Engineer: Two sequences to start from, each chain numbered sequentially from its first residue.
The target, putative HTH-type transcriptional activator HxlR from Clostridium: MKKREIKYPIELVVSLLCDKWKFIILCKLRKGTKRFGELQNEIGNISAKVLTAQLKELERNGFIKREVYSEEVPIKVEYSLTELGQSLYPIMESMFDWGMKNKDKFTEEYNIIIDENLKFSK
The starting binder, an antibody Fv with heavy chain H: and light chain L:: VH: QVQLVQSGAELKKPGASVKLSCKASGYSLVDDLISWVKQATGQGLEWIGEIIPSSSFTYYNEKFKGRATLTADKSTSTAYMELRSLRSEDSAVYFCAREGPLGFFDIWGTGTTVTVSS VL: DIQMTQSPSSLSASVGDRVTITCKASDHIKGLLAWYQQKPGQAPRLLISGARTLETGVPSRFSGSGTGKDYTLTISSLQPEDFATYYCQQGYSDPLTFGGGTKVEIK

Predicted structure:
């Protein structure tokens, strides 16, 4: 089976994590274990199908885990960070801090509306 | 209305390759989780693997690893499955299907019949 | 891999009969089981998700039950349109796996 070649370690991070939804999902899960509906509601503006695909990829790459509680009706499925997922927090915090520091330099191209619930250090 | 439309029937010789297509009608499948499923004549169903077109993430059933390749074209909202080194036991109907959060398939494609004969 | 064993492989029944199909998993699947109906020349149709939840548009004569490794699909009063092949499928662990199917035929 042909494997994707990575020459620079940062290419790995980009390949695994750089899209709109993955960091938002990981931020929400930092605050604790969440059900699918809780994640969808807290993120907003994400369809169930998009969230399904995002969670599957994060799970298969080892950043989150899925726990099933069969005694519930309807069946309760929860998502939480793995140790690998938790290890991304210092990276995400640094990216958040850079964004907050530099956001005013990019207002010509971006309408920047900050979600207060995504704060890491404050 | 969401529909998954698949390419037409294929007749192939042993050793050839086939590439099947699956296109969403009425919306884009780029952000969906799309699976491929094999059904040989008179046989049950076998999961081949899945793709997320937006990230090109793929995961394969070990049985099909090395012979099946899942790809997608984001600009045409089309998913593809290629099977290489075809054998007679690859004769089957192949479905694409949208996978939900519990691992179930809520929307199935129309199916493509592949016949491998010498 | 979690193997799904369906029984019976086929059955004959009359309109109005109560039909029961069983599905046994080789390991606990925690209720992440679906049932599909497939008629000849058609794609499978999702009937029941999560062992018990009827999908939209599925008649109430269909019901699902079970826990752990053992699951059941019941049709309380068989109708002419219910003659088909039924498959179970577990969604708990990869690879996703299906039962061998149960063909329900007219007696």
């Amino acid at each position: 089976m042909k494997k994707r070649e990575i020459k620079y370690p940062i290419e790995l991070v980009v390949s695994l994590l750089c899209d709109k939804w993955k960091f938002i999902i990981l931020c929400k899960l930092r605050k604790g274990t969440k059900r699918f509906g809780e994640l969808q509601n807290e993120i907003g503006n994400i369809s169930a199908k998009v969230l399904t695909a995002q969670l599957k990829e994060l799970e298969r790459n080892g950043f989150i885990k899925r726990e099933v509680y069969s005694e519930e009706v309807p069946i309760k499925v929860e998502y939480s960070l793995t140790e690998l997922g938790q290890s991304l927090y210092p990276i995400m915090e640094s990216m958040f801090d850079w964004g907050m520091k530099n956001k005013d330099k990019f207002t010509e191209e971006y309408n920047i509306i900050i979600d207060e619930n995504l704060k890491f250090s404050k | 209305q969401v529909q998954l439309v698949q390419s037409g029937a294929e007749l192939k010789k042993p050793g050839a390759s086939v590439k099947l297509s699956c296109k969403a009608s009425g919306y884009s499948l780029v952000d969906d989780l799309i699976s491929w499923v094999k059904q040989a004549t008179g046989q049950g169903l076998e999961w081949i693997g899945e793709i997320i077109p937006s990230s090109s993430f793929t995961y394969y059933n070990e049985k099909f690893k090395g012979r099946a390749t899942l790809t997608a074209d984001k600009s045409t909202s089309t998913a593809y499955m290629e099977l290489r080194s075809l054998r007679s036991e690859d004769s089957a109907v192949y479905f694409c299907a949208r996978e939900g959060p519990l691992g179930f398939f809520d929307i199935w494609g129309t199916g493509t019949t592949v016949t491998v004969s010498s | 891999d979690i193997q799904m064993t369906q029984s019976p492989s086929s059955l004959s029944a009359s309109v109005g009969d109560r039909v029961t199909i069983t599905c046994k998993a080789s390991d606990h699947i925690k209720g992440l089981l679906a049932w599909y109906q497939q008629k000849p020349g058609q794609a499978p149709r999702l009937l029941i998700s999560g062992a018990r939840t009827l999908e939209t548009g599925v008649p109430s004569r269909f019901s699902g039950s079970g826990t752990g490794k053992d699951y059941t699909l019941t049709i309380s009063s068989l109708q002419p349109e219910d003659f088909a092949t039924y498959y179970c499928q577990q969604g708990y662990s990869d690879p996703l796996t299906f039962g061998g199917g149960t063909k329900v035929e007219i007696k």
Where does the binder sit?

Analyst: In the model, the heavy chain lies over target helix residues, chiefly Lys49, Val50, Ala53, Lys56, Glu57 and Arg60, while H:Pro101 reaches Phe36 and Thr52. The light chain covers the strand residues Arg66 and Val68 and nearby Ile75. So the site mixes charged side chains with greasy patches. Structures and rankings alike are computer predictions; nobody has measured binding.

Engineer: Trial 1 combines H:Y59R + H:L102Q + L:R52A. What do the old residues touch?

Analyst: H:Tyr59, in CDR-H2, packs against target Arg60. H:Leu102, in CDR-H3, makes only marginal contact with Arg66 and Val77, as does L:Arg52, in CDR-L2, with Ser70. The trio ranks far worse, and the incumbent stays. No reliable structure comes with it, so new contacts are unknown. A likely factor is charge: H:Arg59 would put one positive side chain beside another, Arg60.

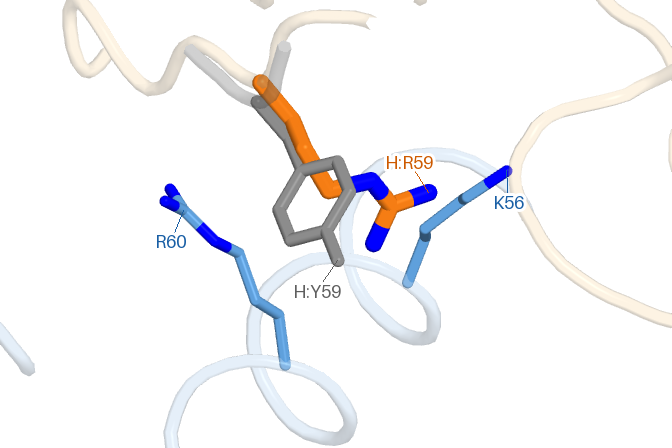
Close-up of H:Y59R, with the old side chain in gray, the new one in orange and target residues Lys56 and Arg60 in blue. Only one of the repeated predictions is pictured each time, with dashes for its possible hydrogen bonds; only those that persist from model to model count as bonds in the text.

Engineer: Trial 2 is H:S55T + H:P101L + L:G31A, again on the starting design. What is there beforehand?

Analyst: H:Ser55, in CDR-H2, hydrogen-bonds to target Glu57. H:Pro101, in CDR-H3, packs on Phe36 and Thr52, and its backbone hydrogen-bonds to Arg66. L:Gly31, in CDR-L1, just grazes Ser70 and Ile75. This combination ranks better, so all three substitutions carry forward. The replaced positions keep their contacts, with leucine filling the greasy spot by Phe36. Elsewhere, L:Lys30 gains a salt bridge with Glu67, an attraction of opposite charges that may help. Which substitution matters most is not isolated.

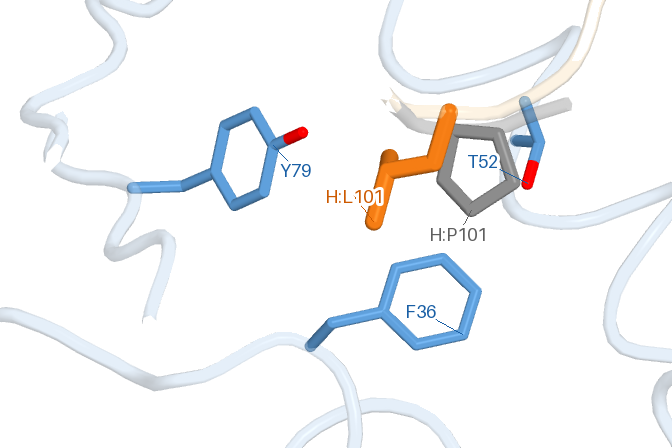
Close-up of H:P101L with target residues Phe36, Thr52 and Tyr79.

Engineer: Trial 3 pairs H:Y59E + L:L32M. One end faces Arg60 again; what about the other?

Analyst: L:Leu32, in CDR-L1, packs on target Val68 and Ile75, and H:Tyr59 still covers Arg60. The pair ranks worse and is dropped. There is no trustworthy pose to read. On charge alone, glutamate should suit Arg60, and methionine is still greasy, so simple chemistry does not explain this result.

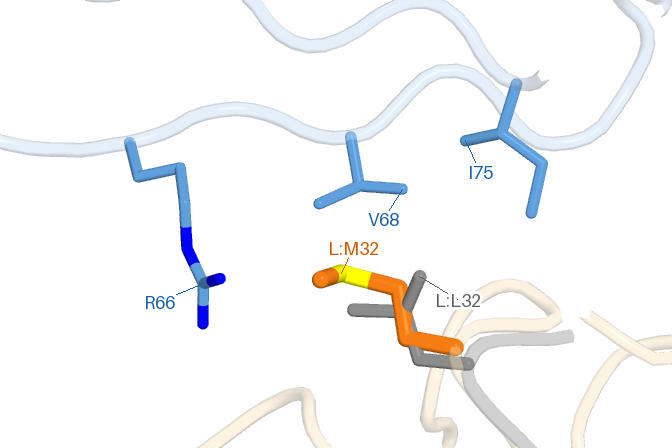
Close-up of L:L32M with target residues Arg66, Val68 and Ile75.

Engineer: Trial 4 brings H:L33V + H:I52Y, one smaller side chain and one larger. What do the originals hold?

Analyst: H:Leu33, in CDR-H1, packs on target Lys56; H:Ile52, in CDR-H2, packs on Ala53. Together the substitutions rank better and join the incumbent. H:Val33 now touches Ala53 and Lys56, and H:Tyr52 spans Ala53, Lys56 and Glu57. Elsewhere, H:Asp31 and H:Asp32 pack on Lys49, and H:Phe57 reaches Asn61. The larger, aromatic tyrosine probably accounts for the wider contact at 52, though the two substitutions are not separated.

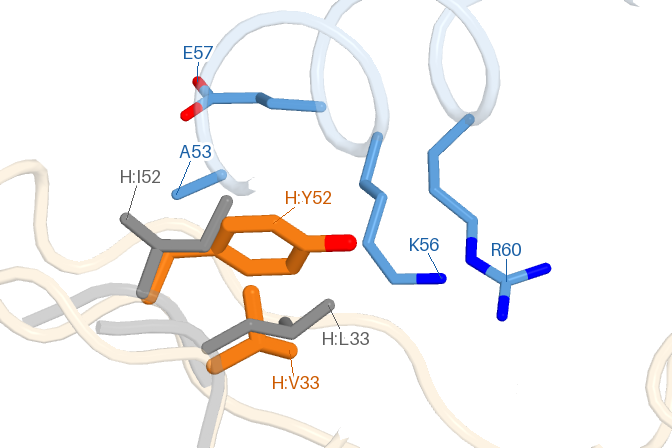
Close-up of H:I52Y and H:L33V with target residues Ala53, Lys56, Glu57 and Arg60.

Engineer: Trial 5 is a single substitution, H:T55S, which restores the original serine. What does the threonine do?

Analyst: H:Thr55 both hydrogen-bonds to and packs on target Glu57. The ranking is about the same, and the incumbent keeps threonine. Serine retains the hydrogen bond but loses the packing, presumably because it is one methyl group smaller. That methyl appears to matter little here.

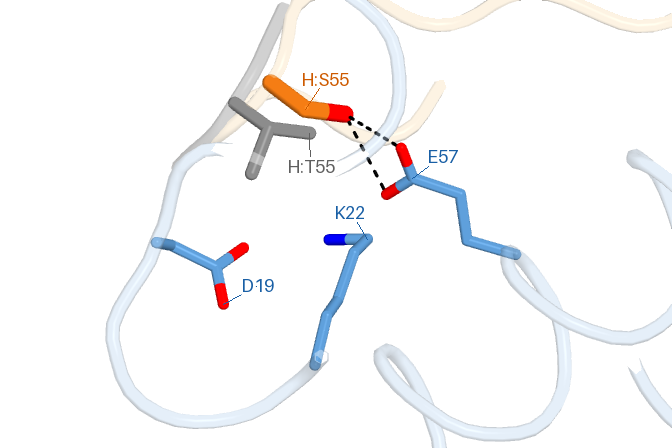
Close-up of H:T55S with target residues Asp19, Lys22 and Glu57.

Engineer: Trial 6 joins H:F57S + L:L32D. What contacts are at stake?

Analyst: H:Phe57, in CDR-H2, packs on target Glu57, Arg60 and Asn61; L:Leu32 packs on Val68 and Ile75. The double variant ranks far worse, leaving the incumbent unchanged. Its pose is too uncertain to give new contacts. Aspartate would set a charge against two greasy residues, and serine is much smaller than phenylalanine; either could hurt, and the trial cannot apportion the loss.

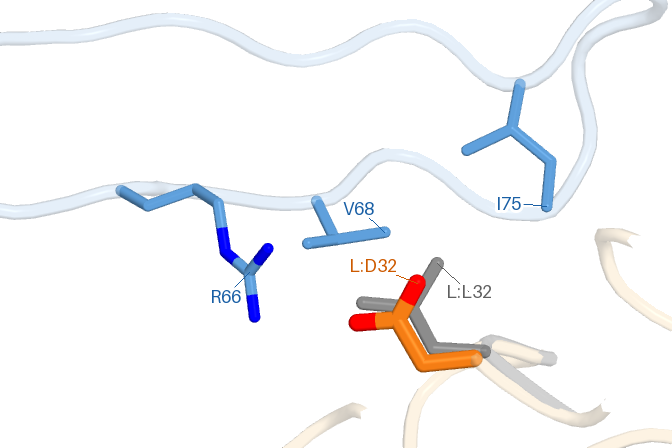
Close-up of L:L32D, laid onto the earlier design's pose, with target residues Arg66, Val68 and Ile75.

Engineer: Trial 7 has H:D31E + H:Y59R + H:G103R. Where do these start?

Analyst: H:Asp31, in CDR-H1, packs on target Lys49 and Val50. H:Tyr59 packs on Arg60, and H:Gly103, in CDR-H3, comes only marginally near Lys56. The set ranks far worse, so none of it is kept. Again the model is too unsure to show contacts. Two added arginines near Arg60 and Lys56 suggest charge repulsion, whereas H:D31E at least preserves the negative charge.

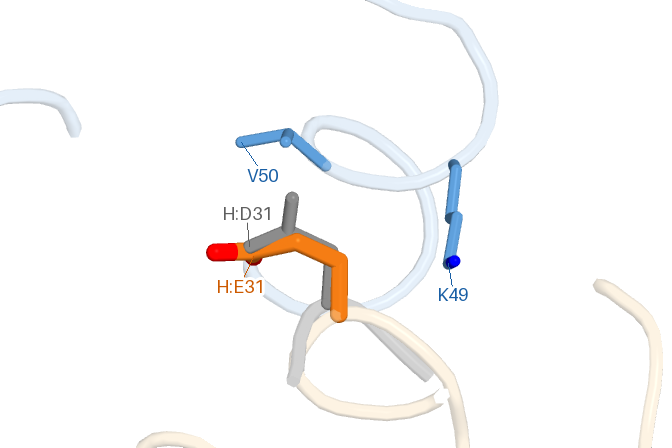
Close-up of H:D31E with target residues Lys49 and Val50.

Engineer: Trial 8 is L:D94P alone. Doesn't that aspartate have an obvious partner?

Analyst: It does: L:Asp94, in CDR-L3, forms a salt bridge with target Arg60. Even so, the proline variant ranks better and becomes part of the incumbent. L:Pro94 packs on Arg60 instead. The contacts do not explain why giving up a charge pair helps, though H:Glu50 still offers Arg60 a negative partner.

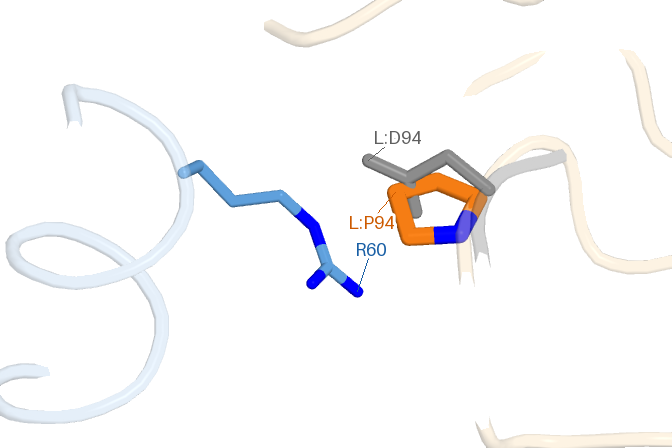
Close-up of L:D94P with target residue Arg60.

Engineer: Trial 9 stacks H:Y59W + H:L101D + L:G50Y. What does each old residue contribute?

Analyst: H:Tyr59 packs on target Arg60. H:Leu101 packs on Phe36 and Thr52, with backbone hydrogen bonds to Lys56 and Arg66. L:Gly50, in CDR-L2, scarcely meets Ile75. The outcome is far worse, and the incumbent holds. H:Trp59 still covers Arg60 and L:Tyr50 gains packing on Ile75, but H:Asp101 loses Phe36, and L:Leu32 and L:Tyr92 lose packing on Ile75 and Val68 respectively. A charged side chain in a greasy spot is a plausible cause, not an isolated one.

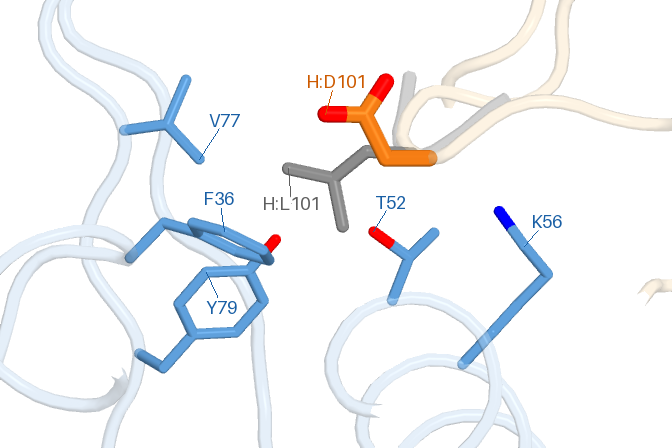
Close-up of H:L101D with target residues Phe36, Thr52, Lys56, Val77 and Tyr79.

Engineer: Trial 10 is H:E50Y + H:Y59Q + H:L101E. What about position 50?

Analyst: H:Glu50, in CDR-H2, has a salt bridge with target Arg60, which H:Tyr59 also covers; H:Leu101 sits by Phe36 and Thr52 as before. This trio ranks far worse and goes no further. H:Tyr50 packs on Lys56, H:Gln59 stays on Arg60, and H:Glu101 keeps its neighbors and adds a hydrogen bond to Tyr79. Yet the salt bridge is gone, H:Lys65 now lies near like-charged Arg60, and H:Tyr52 loses Lys56 and Glu57. Losing the negative charge at 50 may be part of the cost.

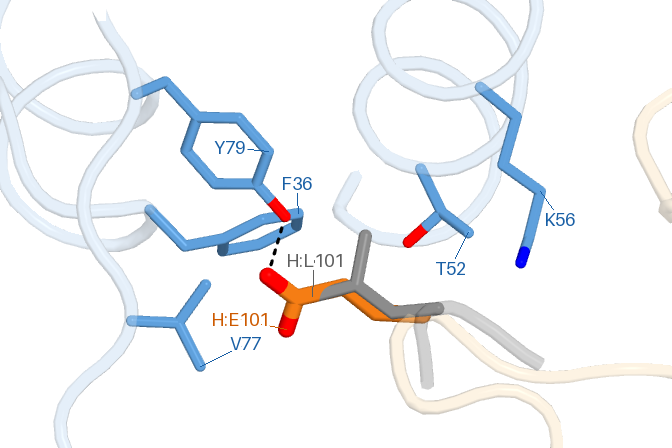
Close-up of H:L101E with target residues Phe36, Thr52, Lys56, Val77 and Tyr79.

Engineer: Trial 11 combines H:V33I + H:Y52L + L:P94S. What do they replace?

Analyst: H:Val33 packs on target Ala53, H:Tyr52 on Ala53, Lys56 and Glu57, and L:Pro94 on Arg60. The combination ranks far worse; the incumbent stands. H:Ile33 actually touches more, namely Thr52, Ala53 and Lys56, and L:Ser94 hydrogen-bonds to Arg60. H:Leu52, however, keeps only Ala53, probably because it is smaller than tyrosine and lacks the ring.

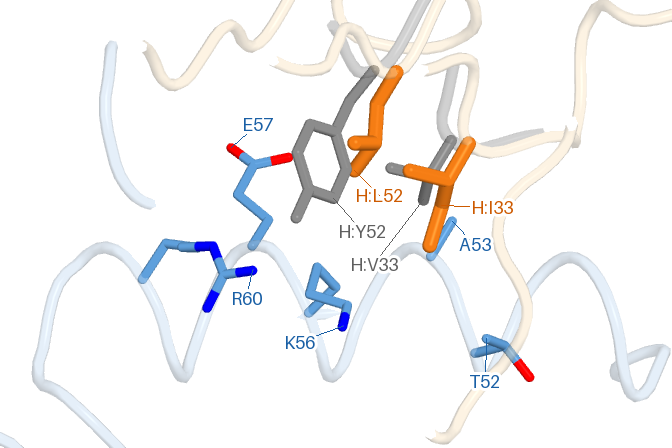
Close-up of H:Y52L and H:V33I with target residues Thr52, Ala53, Lys56, Glu57 and Arg60.

Engineer: Trial 12 has H:Y52I + H:L101P + L:P94Y, the first two restoring starting residues. What is being replaced?

Analyst: The same broad H:Tyr52 contact, the H:Leu101 packing on target Phe36 and Thr52, and L:Pro94 on Arg60. Far worse is the ranking, and nothing carries over. H:Ile52 retains just Ala53, H:Pro101 loses Phe36, and L:Tyr94 packs on Arg60 while hydrogen-bonding to it and Lys56. Less bulk at 52 likely contributes, but the three effects stay entangled.

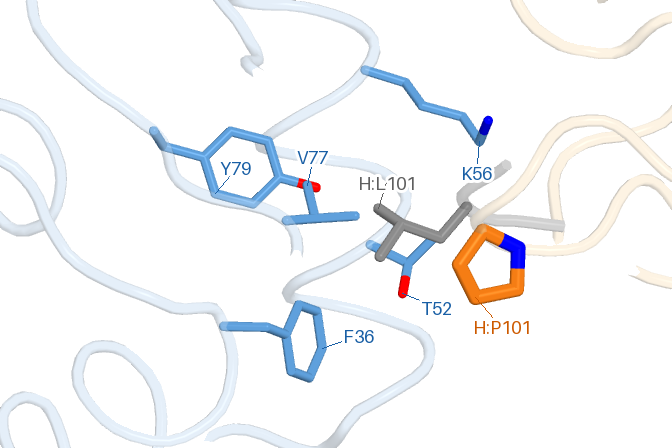
Close-up of H:L101P with target residues Phe36, Thr52, Lys56, Val77 and Tyr79.

Engineer: Trial 13 is H:D31R on its own, a reversal of charge. What lies opposite?

Analyst: Target Lys49 and Val50, both packed by H:Asp31. The variant ranks worse, so aspartate remains. H:Arg31 touches the same two residues, but its positive charge now faces that of Lys49, the probable reason. A backbone hydrogen bond between H:Gly66 and Met1 also disappears.

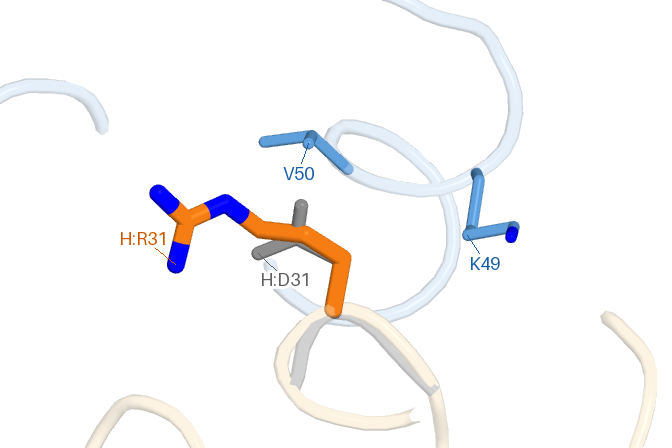
Close-up of H:D31R with target residues Lys49 and Val50.

Engineer: Trial 14 is H:F57L, also alone. Is a greasy side chain enough there?

Analyst: H:Phe57 packs on target Glu57, Arg60 and Asn61. With leucine the design ranks worse, and phenylalanine stays. H:Leu57 holds Glu57 and Asn61 but drops Arg60, plausibly for want of the larger aromatic ring. The H:Gly66 bond to Met1 is lost here too.

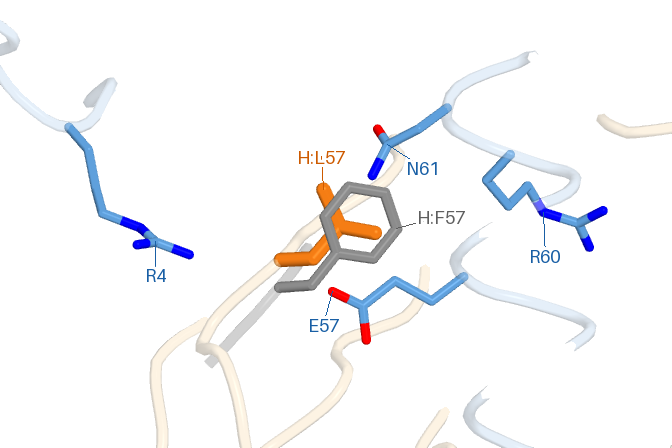
Close-up of H:F57L with target residues Arg4, Glu57, Arg60 and Asn61.

Engineer: Trial 15 is H:E50Q, a near match in size without the charge. What does it replace?

Analyst: The salt bridge from H:Glu50 to target Arg60. Glutamine ranks worse and is not adopted. It still hydrogen-bonds to Arg60, so the missing negative charge is the likeliest explanation.

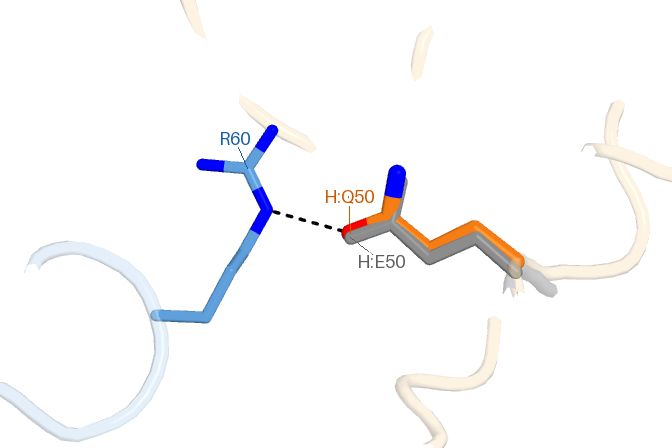
Close-up of H:E50Q with target residue Arg60.

Engineer: Which design is best overall, then?

Analyst: The incumbent from trial 8, which carries H:S55T, H:P101L, L:G31A, H:L33V, H:I52Y and L:D94P. It ranks far better than the start, with a confidently predicted interface.
The final design: VH: QVQLVQSGAELKKPGASVKLSCKASGYSLVDDVISWVKQATGQGLEWIGEIYPSTSFTYYNEKFKGRATLTADKSTSTAYMELRSLRSEDSAVYFCAREGLLGFFDIWGTGTTVTVSS VL: DIQMTQSPSSLSASVGDRVTITCKASDHIKALLAWYQQKPGQAPRLLISGARTLETGVPSRFSGSGTGKDYTLTISSLQPEDFATYYCQQGYSPPLTFGGGTKVEIK

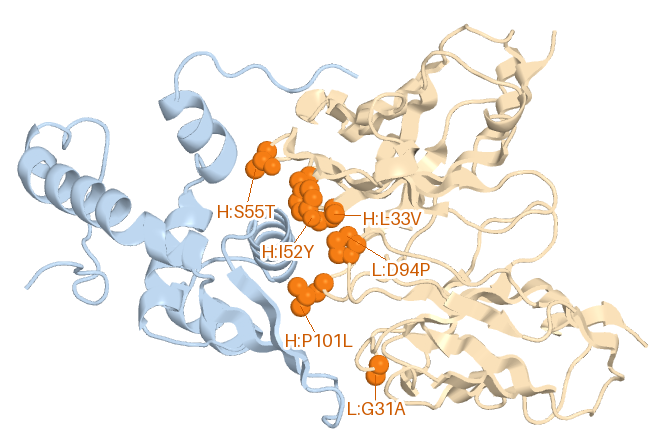
The whole final complex, with the target in pale blue, the binder in pale orange and the side chains that differ from the start as orange spheres.

Engineer: What does this target want from a binder?

Analyst: The predictions favor negative charge facing the helix's positive residues. H:Glu50 against Arg60 and H:Asp31 near Lys49 have the clearest support, since single substitutions there rank worse. H:Glu99, bridging Lys56 and Arg60, and L:Lys30, paired with Glu67, fit the same logic but are never varied.

They also favor a large aromatic at H:57, where leucine alone falls short. Tyrosine at H:52 gives the broadest contact; leucine and isoleucine lose ground, though only in combinations. Keep H:101 and L:32 greasy, beside Phe36 and Val68 respectively: the charged replacements all sit in losing sets, as do proline at H:101 and methionine at L:32. Tyrosine at H:59 is the safe choice, because arginine, glutamate, tryptophan and glutamine all appear in losing combinations, never alone.

At L:94, proline outranks aspartate, for reasons the contacts leave open. H:55 tolerates serine or threonine. Above all, avoid adding positive charge near Lys49, Lys56 or Arg60, and avoid trimming the side chains that cover the helix.